Substitutions in a minibinder directed at ribosomal RNA small subunit methyltransferase I

The target was bacterial ribosomal RNA small subunit methyltransferase I.

Target sequence: MGKLYLVATPIGNLEDISLRALRVLQEVHMVACEDTRHTQVLLRKHEIRAKHLTSYTEFNHRRKSAELVGQLDRGWDVALVTDAGTPGLSDPGEQLVKAAIAAGHEVVPIPGPAAAIAALVASGLPTREFTFVGFPEKKSGARRRELERLLADARTVVIYESPYRVGDLLADLAAVAPDARVAVARELTKLHEEIVRGTASEVAAHYASGRPKGEITVVVAPSKNAGERDDREPEPGSER

Starting binder sequence: MTEEEKEELRKILEKYMDELYKMKKETMADFRFVRDNGGDSGEAERILELLADIYEFIDKVNQKLFKLAYE

The predicted pose of the binder on its target:
Amino acid sequence: MGKLYLVATPIGNLEDISLRALRVLQEVHMVACEDTRHTQVLLRKHEIRAKHLTSYTEFNHRRKSAELVGQLDRGWDVALVTDAGTPGLSDPGEQLVKAAIAAGHEVVPIPGPAAAIAALVASGLPTREFTFVGFPEKKSGARRRELERLLADARTVVIYESPYRVGDLLADLAAVAPDARVAVARELTKLHEEIVRGTASEVAAHYASGRPKGEITVVVAPSKNAGERDDREPEPGSER
Amino acid sequence: MTEEEKEELRKILEKYMDELYKMKKETMADFRFVRDNGGDSGEAERILELLADIYEFIDKVNQKLFKLAYE
Repeated sequence: MGKLYLVATPIGNLEDISLRALRVLQEVHMVACEDTRHTQVLLRKHEIRAKHLTSYTEFNHRRKSAELVGQLDRGWDVALVTDAGTPGLSDPGEQLVKAAIAAGHEVVPIPGPAAAIAALVASGLPTREFTFVGFPEKKSGARRRELERLLADARTVVIYESPYRVGDLLADLAAVAPDARVAVARELTKLHEEIVRGTASEVAAHYASGRPKGEITVVVAPSKNAGERDDREPEPGSER
Repeated sequence: MTEEEKEELRKILEKYMDELYKMKKETMADFRFVRDNGGDSGEAERILELLADIYEFIDKVNQKLFKLAYE
């Protein structure tokens, strides 16, 4: 009757790991992670001696899901971590979660850092409804079609991107929706964290000549219109 | 096993781990190249299987390193 723990880890600042995450990582029989060397840095920093450490990646999840479910079947508790943030979000952890549920195991989320959520709440853009995309299409034509589809709603969109591609992403966004409201969050939780806000055109210009470093989260809302959901209560007399 | 013998084995295993990480990096690059250049989908799948084998070896070496450190 083993449990699968989904343990959120820091996205750049080791202080952001929760006390409960530390206890779970110390107590489980197995820690599954994307890169065992990377995860060992975190564990050693907090003096955690994992009993077993194994990889679980986009490249081996087919083989490893069956193996890890087998460990759960034998009564082992397994903690899944990712290189940074919340496992199962834009990574292969979703497959392990599905396999564990299908085999009848309890899945226990240990809350913690998520760059998408941190960027969203710090963006100043509407948060009531949003679409998280992960990493967008790499080729400009496909990416523009994706952005058009996403911005057709009145919802905020949250996008992860590499520092090397963010300039191209912002250029495409400016081409599709020059007046969209944008916040670009860079290096969240780190010494040089930065949030640049403006229209898609303004932010694209800002990043046209830079060489940004670190992981990027882009938060986008359409330009304001009648469909934006800022109102939390119905108007007087609207009940029927 | 003496502490000196443990330390010698640890150094050997860390050297193997370094080579496995090199192989992983190179194999990932090969996979991405084949996938991104419209290559044979069967070739990309075979490289993906090789990556899975490399991760399996990494896991086995890691288990031995943990045994030396904690048992």

All structures were generated by modelling, and all effects on binding were predicted from them rather than measured.

With lysine in place of Tyr55, the binder showed a large loss in predicted affinity relative to the starting design, which served as the initial template. Tyr55, in the binder's second helix, had rested against the target loop residues Thr57, Phe59 and Asn60, and the variant could not be placed reliably on the target. A flexible, charged side chain was probably a poor replacement for a ring on this surface.

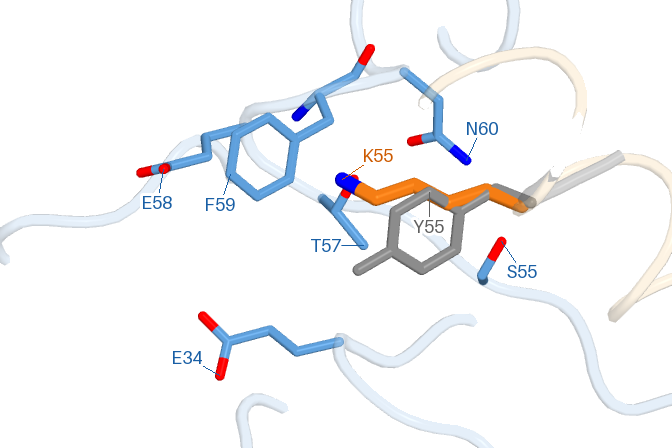
Lysine (orange) in place of Tyr55 (gray), with the variant superimposed on the template's pose and target residues including Thr57, Phe59 and Asn60 in blue. Here and below, any dashes link polar atoms that lie close in one sampled model; the discussion ignores those that don't recur across predictions.

The variant with lysine in place of Phe66 was set against the template, and its computed binding was far inferior. The phenylalanine, late in the second helix, had lain against target Lys51 and His52; with lysine, no dependable binding mode emerged. Positive charge may have been unwelcome so near target Lys51.

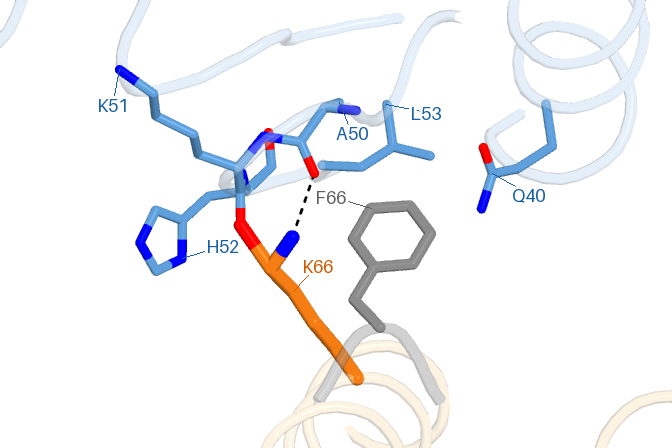
Lysine in place of Phe66, with target Gln40 and Ala50 to Leu53.

In the variant with tyrosine in place of Asp53, the modelled interaction was greatly weakened. This second-helix aspartate had formed a salt bridge with target Arg63, and the variant's position on the target was uncertain. Loss of the charge pair, the added bulk or both could have been responsible.

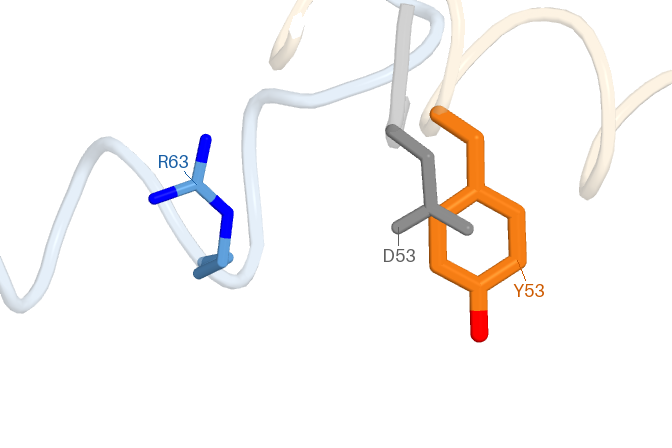
Tyrosine in place of Asp53, with target Arg63.

After substitution of tyrosine in place of Arg32, the binder showed a gain in predicted affinity over the template. The arginine, in the first helix, had only grazed target Phe59, whereas the tyrosine lay against that ring and hydrogen-bonded to target Glu58. Its combination of an aromatic face and a hydroxyl apparently suited these neighboring loop residues, outweighing a lost contact between binder Met17 and target Arg37. This variant became the template.

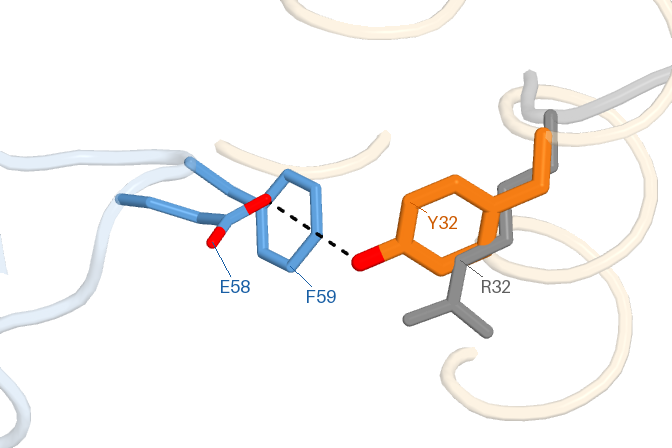
Tyrosine in place of Arg32, with target Glu58 and Phe59.

A variant with aspartate in place of Glu45, tyrosine in place of Leu51 and tyrosine in place of Ala52 was compared with the template, and its predicted binding was far inferior. Along the binder's second helix, Glu45 had paired with target Arg62, Leu51 had contacted target Phe59, and Ala52 had fitted against target Asn60 and Arg63. No trustworthy complex was obtained. The new rings may have crowded the interface, but the effects of the three substitutions could not be separated.

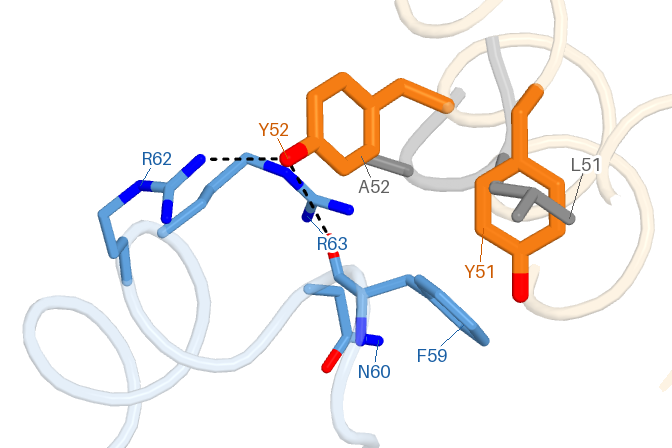
Tyrosines in place of Leu51 and Ala52, with target Phe59, Asn60, Arg62 and Arg63.

In the variant with alanine in place of Phe66, the computed interaction was strengthened. In the template the ring had contacted target Ala50, Lys51, His52 and Leu53, while alanine scarcely reached Lys51. Binder Met17 regained its contact with target Arg37, but the local contacts did not explain the improvement. The ring was evidently dispensable, suggesting that the earlier lysine had been harmful in itself. Ala66 was carried forward.

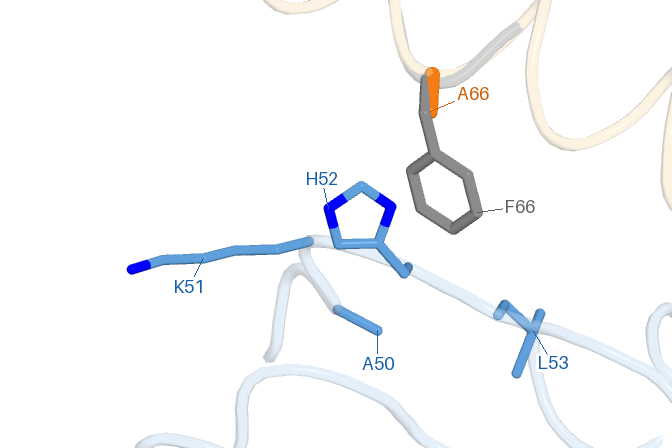
Alanine in place of Phe66, with target Ala50, Lys51, His52 and Leu53.

With lysine in place of Tyr21, the binder showed a large loss in expected affinity. This first-helix tyrosine had nestled against target Asp35 and Arg37 and hydrogen-bonded to target Asp35, Thr36 and the Arg37 backbone. Lysine instead brought a positive charge close to Arg37. Binder Met17 lost its contact with that arginine, binder Asp18 its salt bridge to it, and binder Lys24 its salt bridge to target Asp35, suggesting that the whole patch had been disturbed.

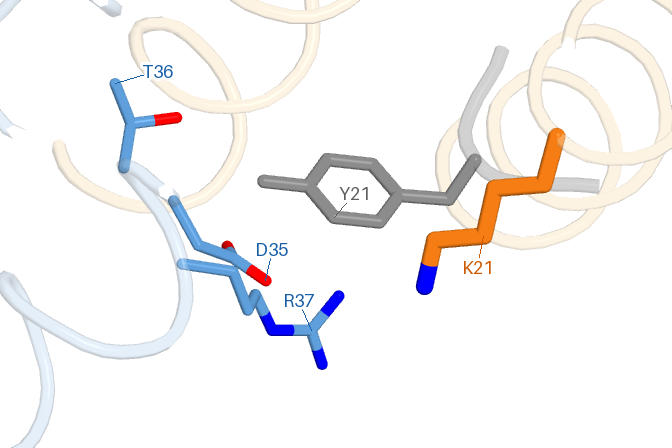
Lysine in place of Tyr21, with target Asp35, Thr36 and Arg37.

A variant with threonine in place of Lys24, valine in place of Asp36 and alanine in place of Glu49 was set against the template, and its modelled binding was inferior. Salt bridges from binder Lys24 to target Asp35 and from binder Glu49 to target Arg63 disappeared, as did a marginal contact between binder Asp36 and target Lys138. Binder Tyr21 also lost its hydrogen bonds to target Asp35 and the Arg37 backbone. These polar losses plausibly explained the decline, although no single substitution could be blamed.

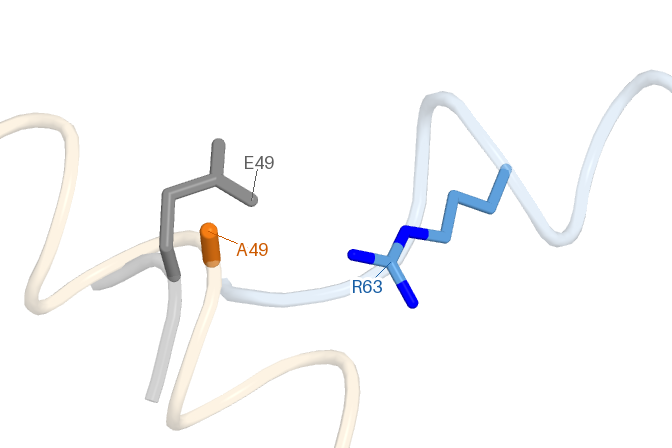
Alanine in place of Glu49, with target Arg63.

In the variant with isoleucine in place of Leu48, the predicted interaction was strengthened. Both side chains reached from the second helix to target Phe59, so the contacts offered no clear explanation. Branching closer to the backbone may have given a better fit against the ring. This variant became the template.

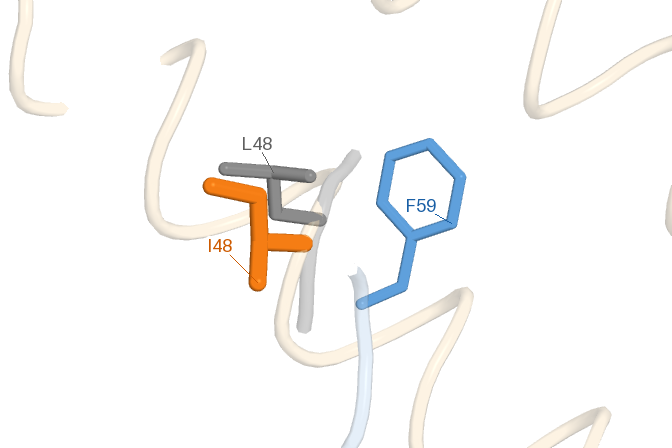
Isoleucine in place of Leu48, with target Phe59.

With leucine in place of Tyr70, the binder showed approximate parity with the template in computed affinity. The tyrosine, near the binder's C terminus, had leaned on target Arg49, whereas leucine made no persistent contact. That peripheral interaction seemed to contribute little, and the template was unchanged.

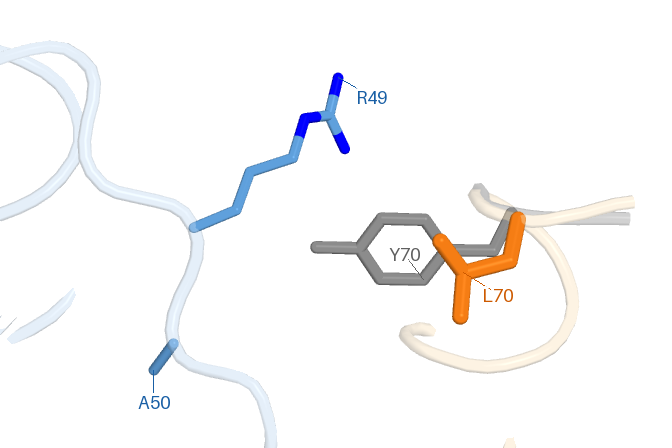
Leucine in place of Tyr70, with target Arg49 and Ala50.

When the variant with glutamate in place of Tyr55 was compared with the template, its predicted binding was inferior. Glutamate kept the contact with target Thr57 and touched target Asn60, but no longer met target Phe59. The salt bridge from binder Lys24 to target Asp35 was also lost. Since both charges had now fared poorly at this position, the missing ring was a likely common cause.

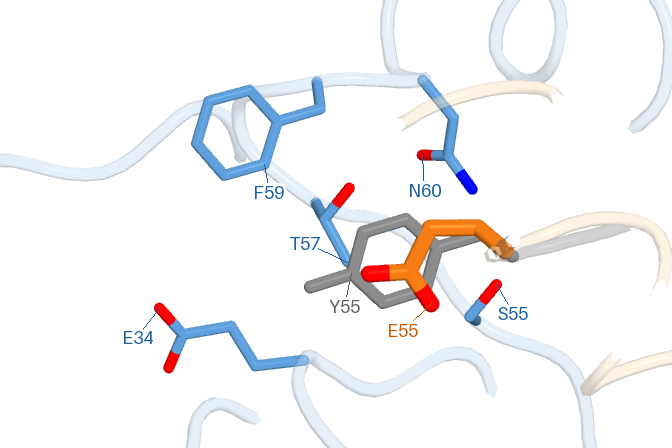
Glutamate in place of Tyr55, with target residues including Thr57, Phe59 and Asn60.

In the variant with leucine in place of Met23, the modelled interaction was essentially preserved. Neither side chain at this first-helix position engaged the target consistently, and exchanging one hydrophobic residue for another presumably disturbed little. The substitution was not retained.

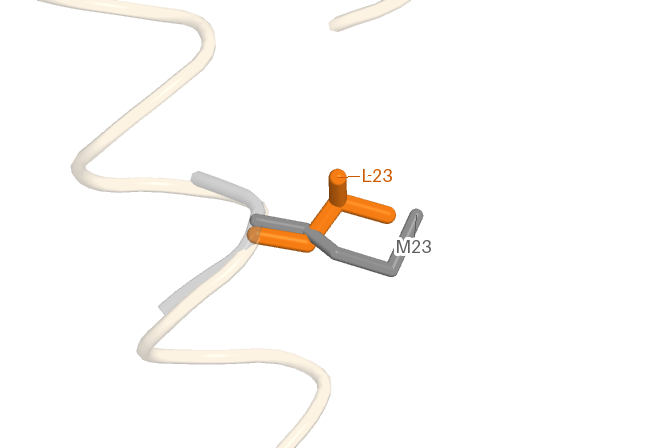
Leucine in place of Met23, with no target residue near enough to be shown.

After substitution of glutamate in place of Arg35, the binder showed a loss in predicted affinity. The arginine, late in the first helix, had been close to the similarly charged target Lys138. Reversing the charge removed that apparent repulsion, but glutamate formed no lasting contact with the target. The contacts did not account for the loss.

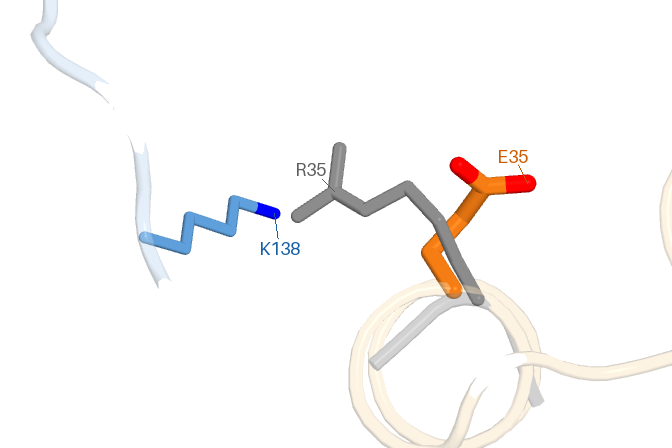
Glutamate in place of Arg35, with target Lys138.

The variant with phenylalanine in place of Tyr55 was set against the template, and its computed binding was practically indistinguishable. Phenylalanine maintained the contacts with target Thr57 and Phe59. Elsewhere, binder Tyr21 gained a hydrogen bond to the backbone of target Thr36, and binder Tyr70 lost contact with target Arg49. Together with the lysine and glutamate variants, this suggested that the ring mattered at position 55 and the hydroxyl did not. The template kept its tyrosine.

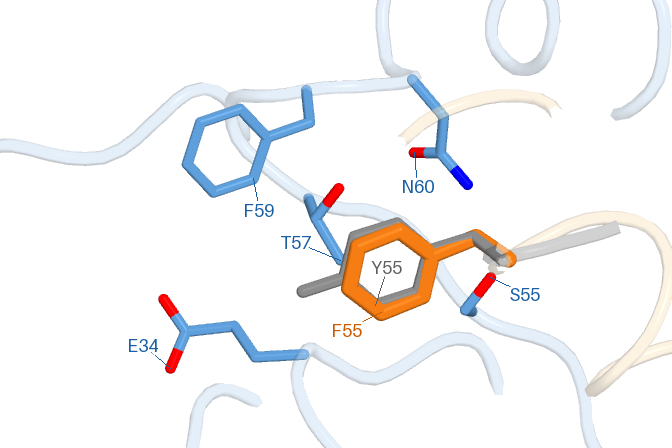
Phenylalanine in place of Tyr55, with target residues including Thr57, Phe59 and Asn60.

In the variant with arginine in place of Ile54, the predicted interaction was greatly weakened. The isoleucine, in the second helix, had made no sustained contact with the target, yet the variant could not be positioned with confidence. The effect was possibly indirect, with a long, charged side chain disrupting the packing between the binder's helices.

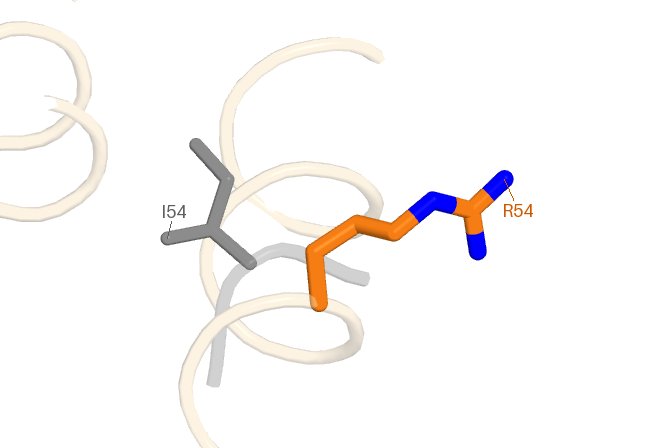
Arginine in place of Ile54, with the variant superimposed on the template's pose and no target residue near enough to be shown.

With arginine in place of Met28, serine in place of Asn62 and leucine in place of Ala66, the binder showed a gain in expected affinity. Binder Arg28 lay against target Phe59, as methionine had. Binder Ser62 kept the hydrogen bond to target Thr36, fitted closely against that residue and added a hydrogen bond from its own backbone to target Gln40. Binder Leu66 reached target Ala50 and His52, where alanine had made no regular contact. In addition, binder Gln63 hydrogen-bonded to the backbone of target Lys51 and Leu53, and binder Tyr32 renewed its contact with target Phe59. Closer engagement around the target strand may have helped, but no substitution was tested alone. All three were carried forward.

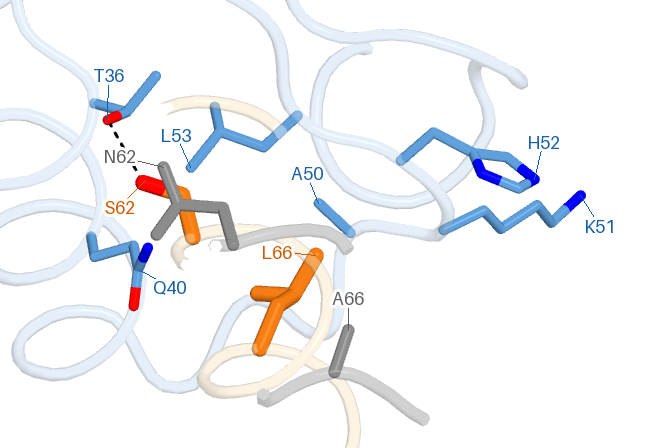
Serine in place of Asn62 and leucine in place of Ala66, with target Thr36, Gln40 and Ala50 to Leu53.

The variant with glutamate in place of Met17 was compared with the new template, and its modelled binding was far inferior. This first-helix methionine had lain along target Arg37, and the variant gave no reliable complex. Although glutamate can pair with arginine, binder Glu14 and Asp18 already did so. Another acid may have concentrated too much negative charge while removing useful nonpolar surface.

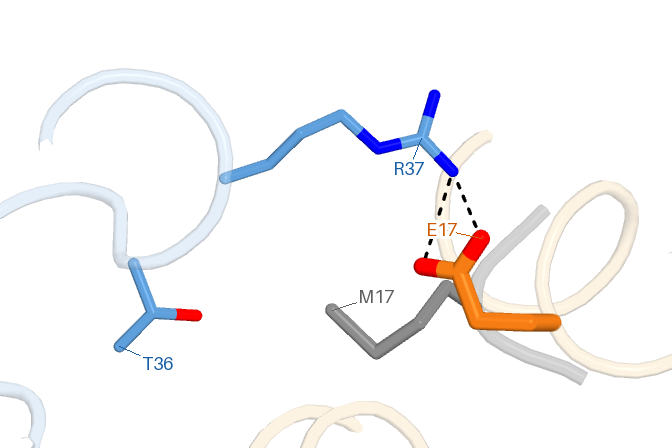
Glutamate in place of Met17, with target Thr36 and Arg37.

In the variant with histidine in place of Asp59, the computed interaction was greatly weakened. From the second helix, the aspartate had contacted and hydrogen-bonded to target Thr54 and Ser55, including the Ser55 backbone, and formed a salt bridge with target Lys64. With histidine, the bound arrangement was uncertain. A larger, mostly neutral ring probably could not reproduce the carboxylate's network.

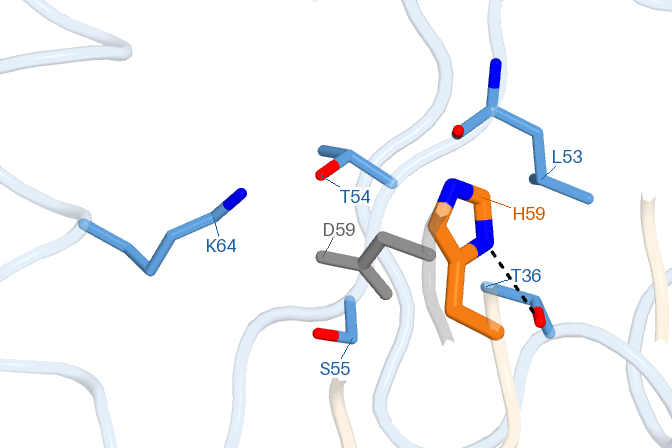
Histidine in place of Asp59, with target residues including Thr54, Ser55 and Lys64.

The best design overall carried arginine in place of Met28, tyrosine in place of Arg32, isoleucine in place of Leu48, serine in place of Asn62 and leucine in place of Phe66. Its interface was modelled with confidence, and its predicted binding was far better than that of the starting design.

Final binder sequence: MTEEEKEELRKILEKYMDELYKMKKETRADFYFVRDNGGDSGEAERIIELLADIYEFIDKVSQKLLKLAYE

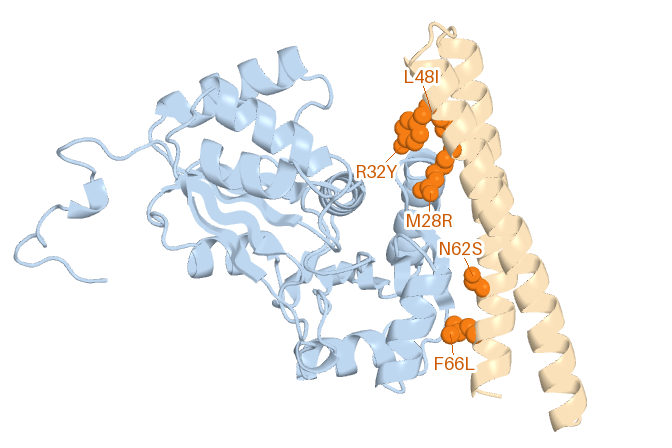
The final complex, with the target in pale blue, the binder in pale orange and side chains differing from the start as orange spheres.

Overall, the predictions favored a binder that surrounded target Phe59 with aromatic and aliphatic surface: tyrosine at position 32, which also reached target Glu58, isoleucine at 48, and tyrosine or phenylalanine at 55, alongside binder Arg28, Phe31 and Leu51. Against target Asp35 to Arg37, they favored keeping binder Tyr21 and Met17, flanked by salt bridges from binder Glu14, Asp18 and Lys24. Aspartate was preferred at binder position 53, facing target Arg63, and at 59, facing target Thr54, Ser55 and Lys64. An uncharged aliphatic residue suited binder position 66, either alanine or, together with Arg28 and Ser62, leucine, while positions 23 and 70 tolerated leucine without benefit.

The predictions disfavored lysine at binder positions 21, 55 and 66, glutamate at 17, 35 and 55, arginine at 54, and rings in place of the aspartates at 53 and 59. They also disfavored the combination that enlarged positions 51 and 52 and the one that removed the salt bridges at 24 and 49.